# Mutating a helical minibinder against a bacterial Roadblock/LC7 protein

The target, a bacterial Roadblock/LC7 domain-containing protein: MFKKILQPLVEETEGGVGAILIGYDGIPIDQYVKPEGGLNLGLVAVELVSALKEVKKAVVLLNLGGLEEVSLKTQSFHILVRTLDENYFVALAINDRGNLGKARYLLSRDRIKILEALS

The starting binder, 70 residues long: NMSLEELRAEFEEELEELLELYQEYLEKAEESGSPEAVEKVEKYKKVALEDFRDYMIESTQKIIERLAAQ

This is the structural model for those sequences.
């Protein structure tokens, strides 16, 4: 169902490796991950959920408003996390030579499309 | 290996598509009769346009750096 949105998102993203739609409760909804990309994005996202929940709580406690975006840069990957609503986020992974600006733009372009598919 | 001219043409096409997409979303929100729905679409459009601007800047810088390295 969501692969019709996630696959073009990943393929249009310069350096795109994969994308996953997942709840802050740790339950994945769907993903599209390039087999040759070298990243188990499903596992990465599930392992990150508890840390993201802690960041989400912290920004509220510090009067910073709601968490909207987290960017994780590792030696091999950039993982862009974008909150969709209170319950869900998308994680989009790009390789170290990818275009983060395009990744961020495409997530913003497709936000309403993903939200409509969730409803 | 994309030239600046090719990149510019790609941006123009992508921007046109983005504006058409958000016009469709706005029309749906207006038909719903919910001012909150309209406000949300306008907010997301603003963010998408800001991110598109940043995408243009970053992509252009990458091409300029590649050409300078030749």

The site lay mainly along the target's last helix, from G101 to E116, with R82 on a neighboring strand. It mixed basic residues (K102, R104, R109, R111) with surfaces suited to nonpolar contact (Y105, I112, L115). Helices 1 and 2 of the binder lay against it.

All structures and effects on binding described here are computational judgments from predicted complexes, and none was measured. Each variant was built from, and compared with, the best design up to that point, called the current lead.

## E39K/M56E

E39K reversed a charge on binder helix 2, and M56E replaced a nonpolar side chain there with an acid. Neither original residue had a consistent contact with the target.

Predicted binding strength was higher than for the starting design, and the variant became the current lead. Neither new side chain engaged the target, so direct contacts did not explain the gain.

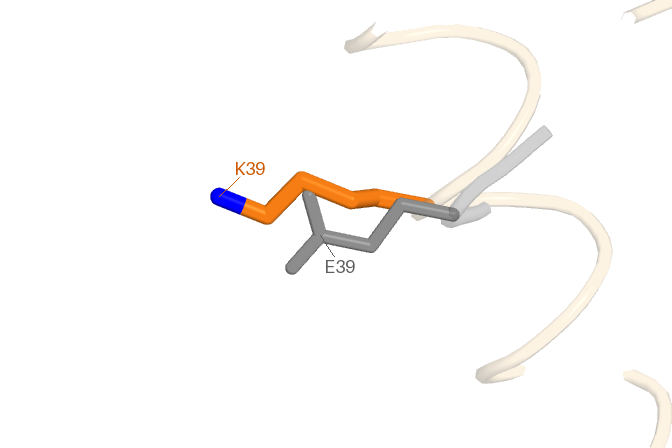
Close-up of E39K, with no target residue near enough to draw; close-ups show the old side chain in gray, the new one in orange and any target residues in blue. The close-ups each come from a single predicted structure, whose polar contacts are dashed; the discussion ignores those that don't recur across predictions.

## E14W/D51Q

In the current lead, E14 on helix 1 hydrogen-bonded to target Y105 and formed a salt bridge with R109. D51, on helix 2, paired with target R82, hydrogen-bonded to S108 and rested against R104 and Y105.

Adding E14W/D51Q was expected to make binding much weaker, and the variant was dropped. W14 found no lasting partner, while Q51 kept the S108 hydrogen bond but lost the salt bridge. Removing two acids from opposite a basic surface probably accounted for the loss.

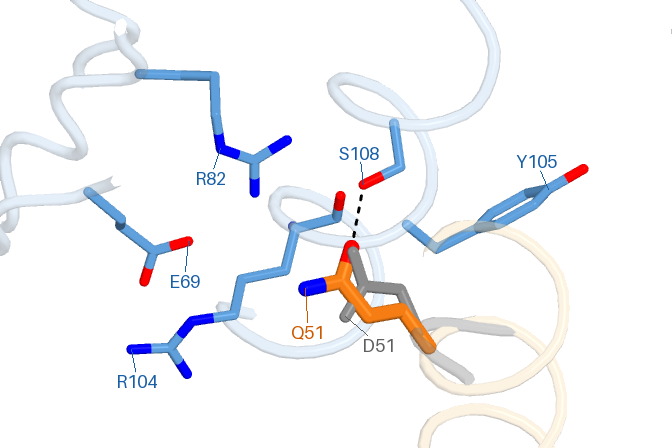
D51Q with target E69, R82, R104, Y105 and S108.

## Y44Q/D51Y/Y55N

Binder Y44 lay against target R111, I112 and L115, and Y55 covered G101, K102 and Y105. Both became smaller amides, while D51, the partner of R82, became a bulky aromatic.

The computed outcome was strongly negative for binding, and the lead was retained. The variant could not be placed reliably on the target, so its contacts were unknown. Losing both rings and the central charge may have left too little to fix its orientation.

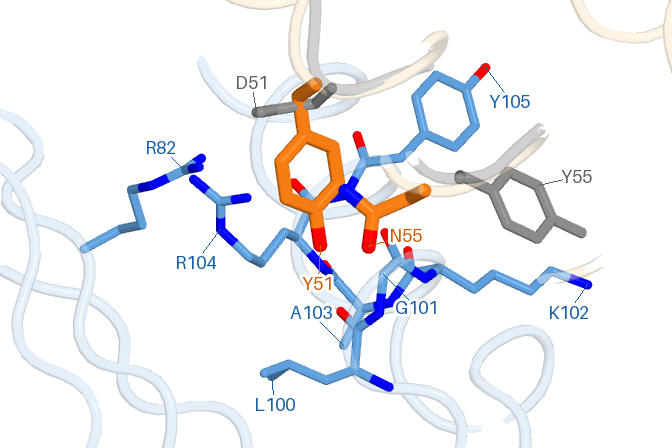
D51Y/Y55N laid onto the earlier design's pose, with target R82, G101, K102, R104 and Y105 among the residues drawn.

## D51L/Y55F

D51L substituted a nonpolar side chain of similar shape for the acid that bound target R82 and S108. Y55F removed the hydroxyl from the ring over G101, K102 and Y105.

Introduced into the binder, D51L/Y55F severely compromised the predicted affinity and was rejected. F55 kept the tyrosine's contacts. L51 still met R104 and Y105 but could form neither salt bridge nor hydrogen bond, and binder A48 lost contact with S108. Position 51 was therefore the likelier cause, although the mutations were not separated.

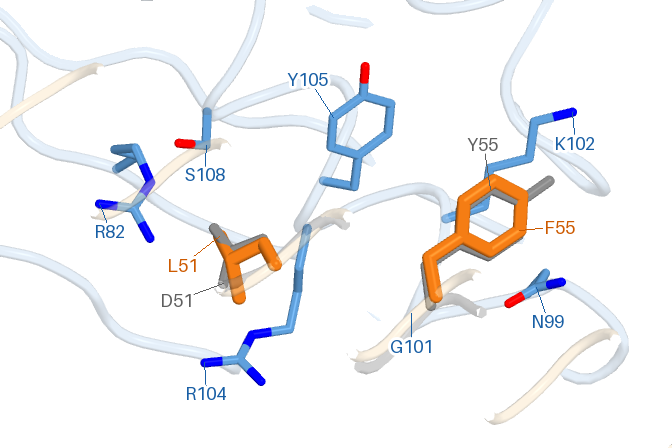
D51L/Y55F with target R82, N99, G101, K102, R104, Y105 and S108.

## L21K/A48K/S59H

Binder L21 only grazed target R109, and S59 was similarly marginal at N99. The small A48 sat directly against S108.

Predicted binding strength was far lower than for the current lead, which stayed in place. No dependable complex emerged. A lysine at 48 plausibly needed more room than was available, and both new lysines would have brought positive charge toward an already basic helix.

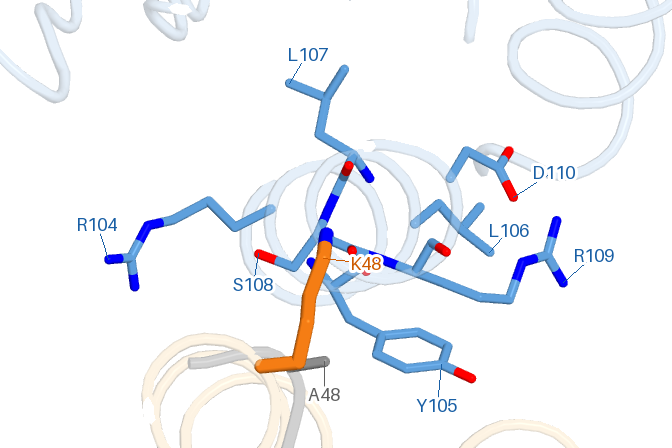
A48K laid onto the earlier design's pose, with target R104 through D110.

## Y22F/V47T

Binder Y22 leaned on target I112 and hydrogen-bonded to the backbone of S108. V47 brushed S108 and R111. The mutations removed one hydroxyl and added another.

Adding Y22F/V47T was expected to make binding tighter, and this variant became the current lead. F22 kept the I112 contact without the hydrogen bond, and T47 lay at the fringe of R82, S108 and R111. A buried hydroxyl must give up its water, so the tyrosine's bond may have offered little net benefit. Threonine may also have suited its polar surroundings better than valine.

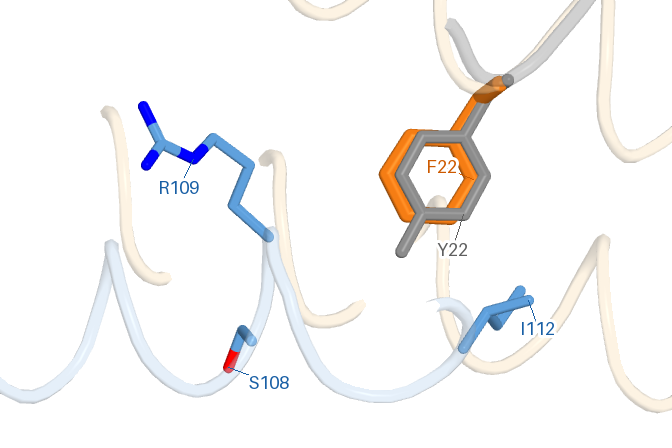
Y22F with target S108, R109 and I112.

## Y44I/D51G

Y44I shortened the binder side chain that spanned target R111, I112 and L115. D51G removed the side chain that bound R82 and S108.

The computed outcome was sharply negative for binding, and neither mutation was kept. I44 no longer reached L115, and G51 had only glancing contacts. Binder E58 gained contacts with target N99 and L100, but these apparently could not compensate. Glycine also tends to destabilize helices.

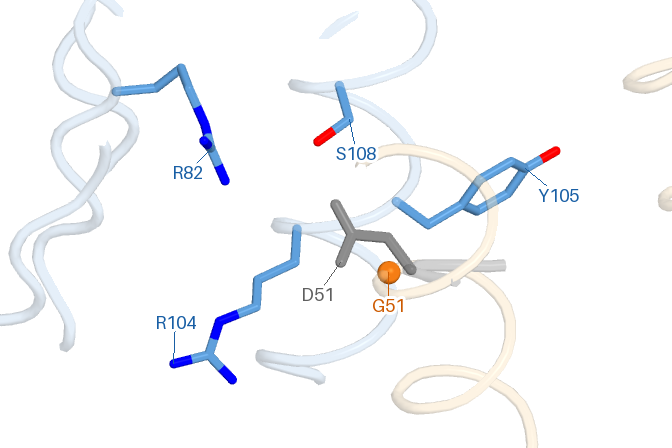
D51G with target R82, R104, Y105 and S108.

## E14G/Y25E/Y55I

Binder E14 engaged target Y105 and R109, Y25 rested on I112, and Y55 covered G101, K102 and Y105.

Together, the mutations greatly reduced the predicted affinity, and the variant was discarded. Its position on the target was too uncertain to interpret. Stripping rings from both ends of the site, along with a salt bridge between them, probably removed too much support.

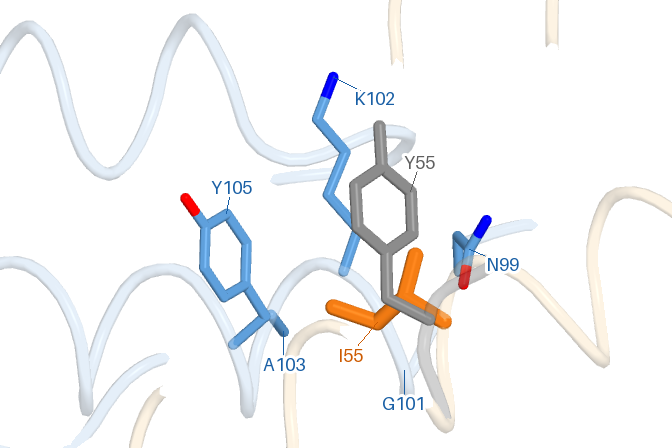
Y55I laid onto the earlier design's pose, with target N99, G101, K102, A103 and Y105.

## L21F/K62Q/L67E

Binder L21 made only slight contact with target R109. K62 hydrogen-bonded to the backbone of G98, and L67 had no regular partner on the target.

Predicted binding strength was higher than for the current lead, and all three mutations were carried forward. F21 settled against R109, I112 and K113, while Q62 and E67 stayed clear of the target. Nearby, binder Y25 gained a hydrogen bond to E116. The larger ring probably filled space that leucine had left open, outweighing the lost backbone bonds from K62 and E58 and a closer approach of binder E14 to the acidic target E12. Its contribution was not isolated.

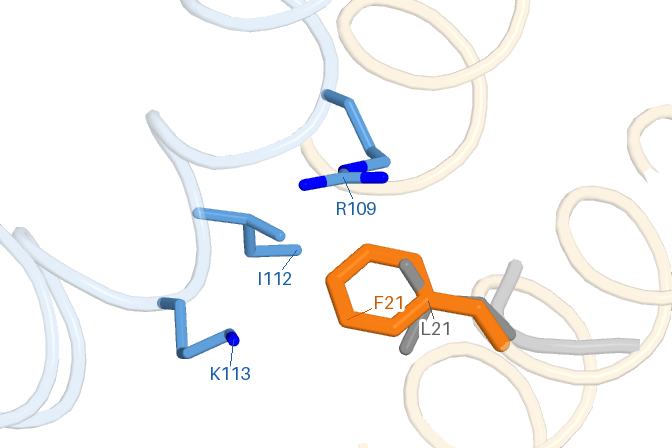
L21F with target R109, I112 and K113.

## F21A/V41T/D51Q

F21A removed the ring from target R109, I112 and K113. V41T put a hydroxyl on a binder residue touching I112, and D51Q neutralized the partner of R82.

Adding these mutations was expected to make binding weaker, so the lead was unchanged. A21 fell short of the target, and Y25 lost its hydrogen bond to E116, while T41 still touched I112. Q51 hydrogen-bonded to both R82 and S108. This partial substitute for the salt bridge may explain why the loss was milder than with E14W/D51Q, though the accompanying mutations and the lead also differed.

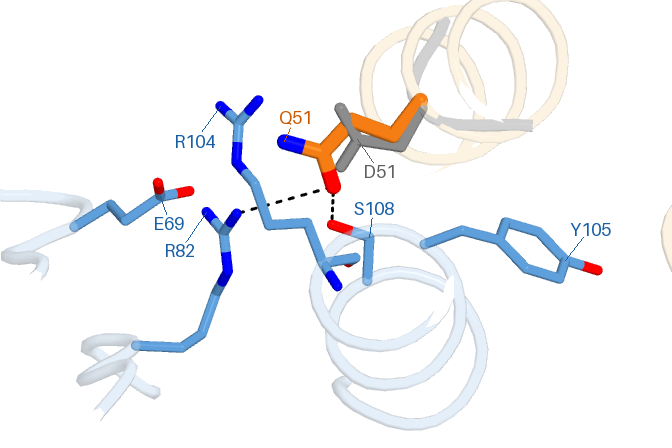
D51Q with target E69, R82, R104, Y105 and S108.

## E14D/K28M/E58R

E14D shortened the binder acid that reached target Y105 and R109. K28M neutralized the salt-bridge partner of E116, and E58R reversed a charge on the margin of N99 and G101.

The computed outcome was heavily negative for binding, and the variant was set aside. It adopted no trustworthy binding mode. Disturbed charge pairing along the site was a plausible cause, but no single mutation could be blamed.

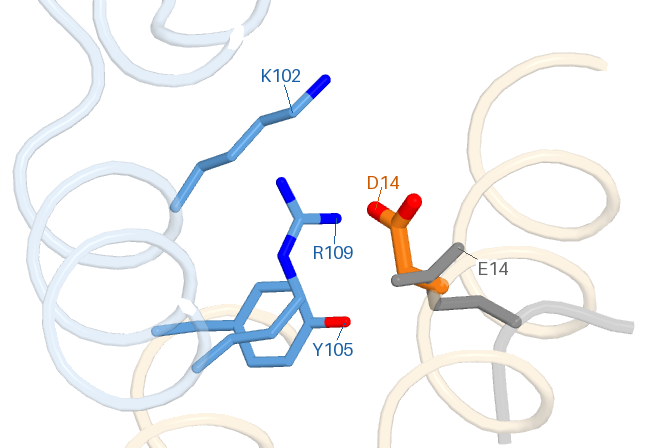
E14D with target K102, Y105 and R109.

## S3T/E27D

S3, in the binder's N-terminal loop, and E27, on helix 1, had no persistent contact with the target.

Introduced into the binder, S3T/E27D left the predicted affinity about the same, and the lead was kept. T3 and D27 also stayed out of the interface, consistent with conservative changes at remote positions having little effect.

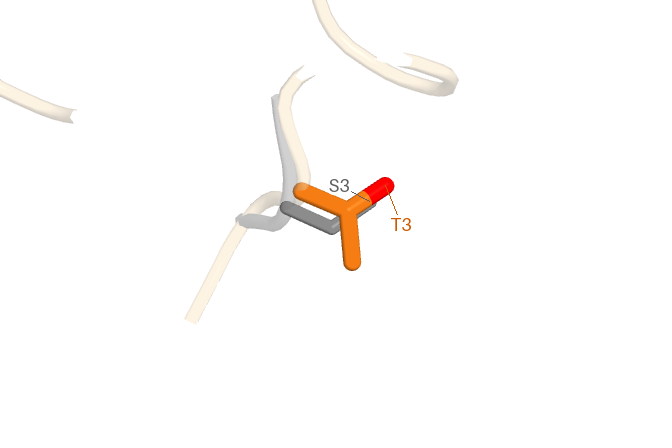
S3T, with no target residue near enough to draw.

## F21L/Y25N/Y44R

These mutations replaced three binder rings around target I112. F21 also touched R109 and K113, Y25 bonded to E116, and Y44 extended to R111 and L115.

Predicted binding strength was far lower than for the current lead, and the variant was rejected. L21 lost R109, N25 kept the E116 hydrogen bond but left I112, and R44 also left I112 while placing its positive charge near R111. Binder V41 lost I112 as well. Uncovering this nonpolar residue and adding repulsion probably outweighed a new salt bridge from binder D51 to R104.

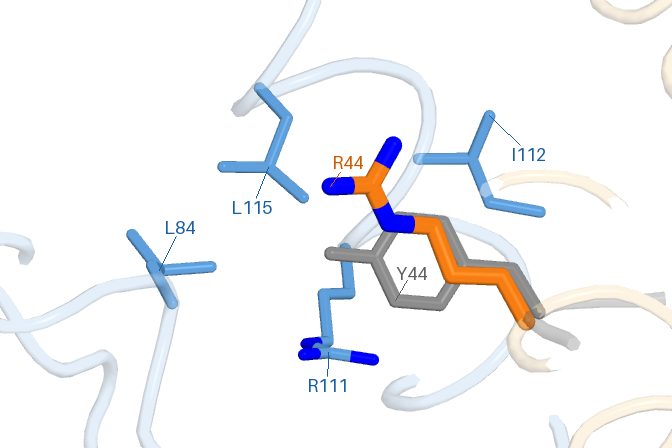
Y44R with target L84, R111, I112 and L115.

## K43R/D51E

Binder K43 formed a salt bridge with target E68, as D51 did with R82. Both mutations preserved charge while enlarging the side chain.

Adding K43R/D51E was expected to weaken binding, and it was not adopted. Both salt bridges survived, and E51 added another with R104. However, E51 came close to the acidic target E69, and R43 approached R111. The extra reach may have cost more in like-charge repulsion than it gained.

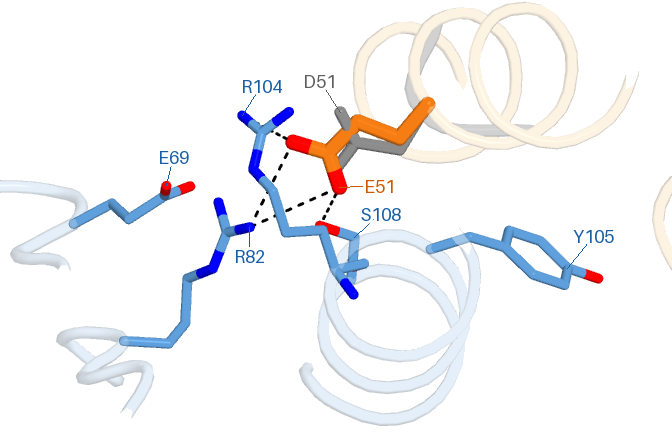
D51E with target E69, R82, R104, Y105 and S108.

## F52P/Y55E

Binder F52 and Y55 both lay against target Y105, with Y55 also covering G101 and K102.

The computed outcome was strongly negative for binding, and the lead stood. No convincing placement was found for the variant. Proline lacks the backbone NH needed in mid-helix and probably distorted helix 2, while the two mutations together removed the aromatic cover from Y105.

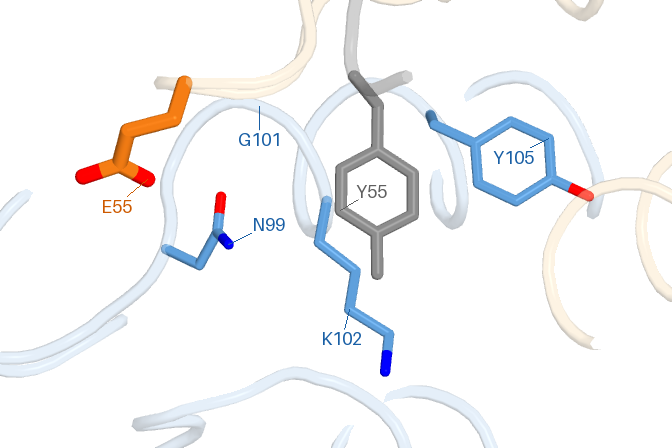
Y55E laid onto the earlier design's pose, with target N99, G101, K102 and Y105.

## F22Y/E67L

Both mutations restored starting residues. Binder F22 rested on target I112, and E67 lay outside the interface.

Introduced into the binder, F22Y/E67L lowered the predicted affinity and was not kept. Y22 regained its hydrogen bond to the S108 backbone, L67 remained unengaged, and binder D51 sat closer to the acidic E69. The result agreed with Y22F/V47T in suggesting that this hydrogen bond brought no net benefit, though position 67 could also have contributed.

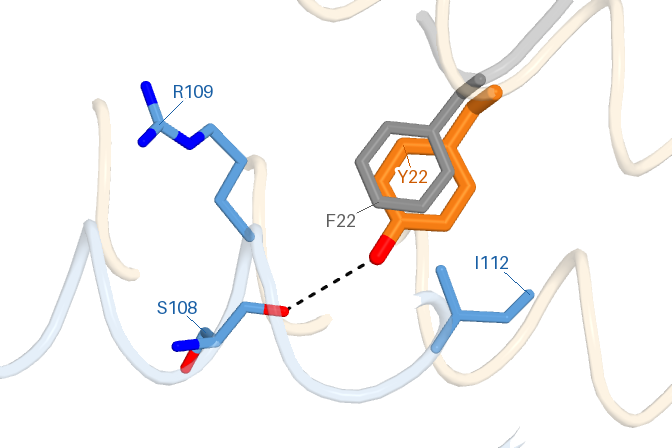
F22Y with target S108, R109 and I112.

## The final design

The best design was the lead established by L21F/K62Q/L67E, which also carried E39K/M56E and Y22F/V47T. Its interface was modelled with confidence, and its predicted binding was far better than that of the starting design.

The final sequence: NMSLEELRAEFEEELEELLEFFQEYLEKAEESGSPEAVKKVEKYKKTALEDFRDYEIESTQQIIEREAAQ

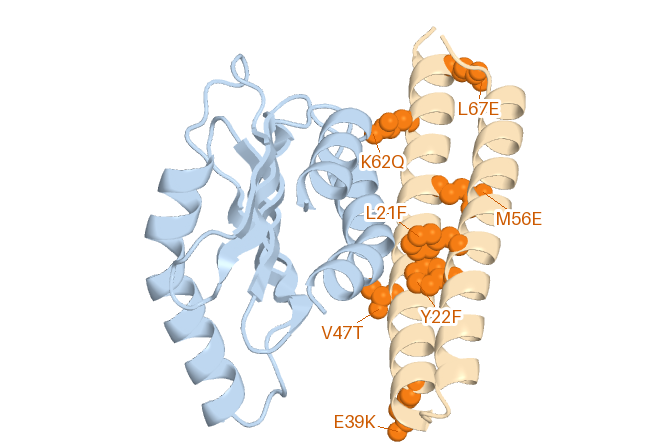
The final complex, with the target in pale blue, the binder in pale orange and side chains that differ from the start as orange spheres.

## What this target wants from a binder

The predictions favored aromatic cover over two patches of the target helix. Binder F21, F22, Y25 and Y44, assisted by V41, surrounded target I112, while L18, F52 and Y55 lay against Y105. Phenylalanine was the preferred residue among those tried at 21 and 22.

Between these patches, the predictions favored a short acid at binder position 51, pairing with target R82 and hydrogen-bonding to S108. Every variant that replaced this aspartate fared worse, even with glutamate. The favored designs also kept a small residue at 48, glutamate at 14 to reach Y105 and R109, and lysines at 28 and 43 opposite E116 and E68.

The predictions argued against trading interface rings for small or polar residues, placing positive charge near R109 or R111, extending an acid toward E69, and putting glycine or proline in the binding helices. Because mutations were always made in groups, these preferences remain inferences about individual positions.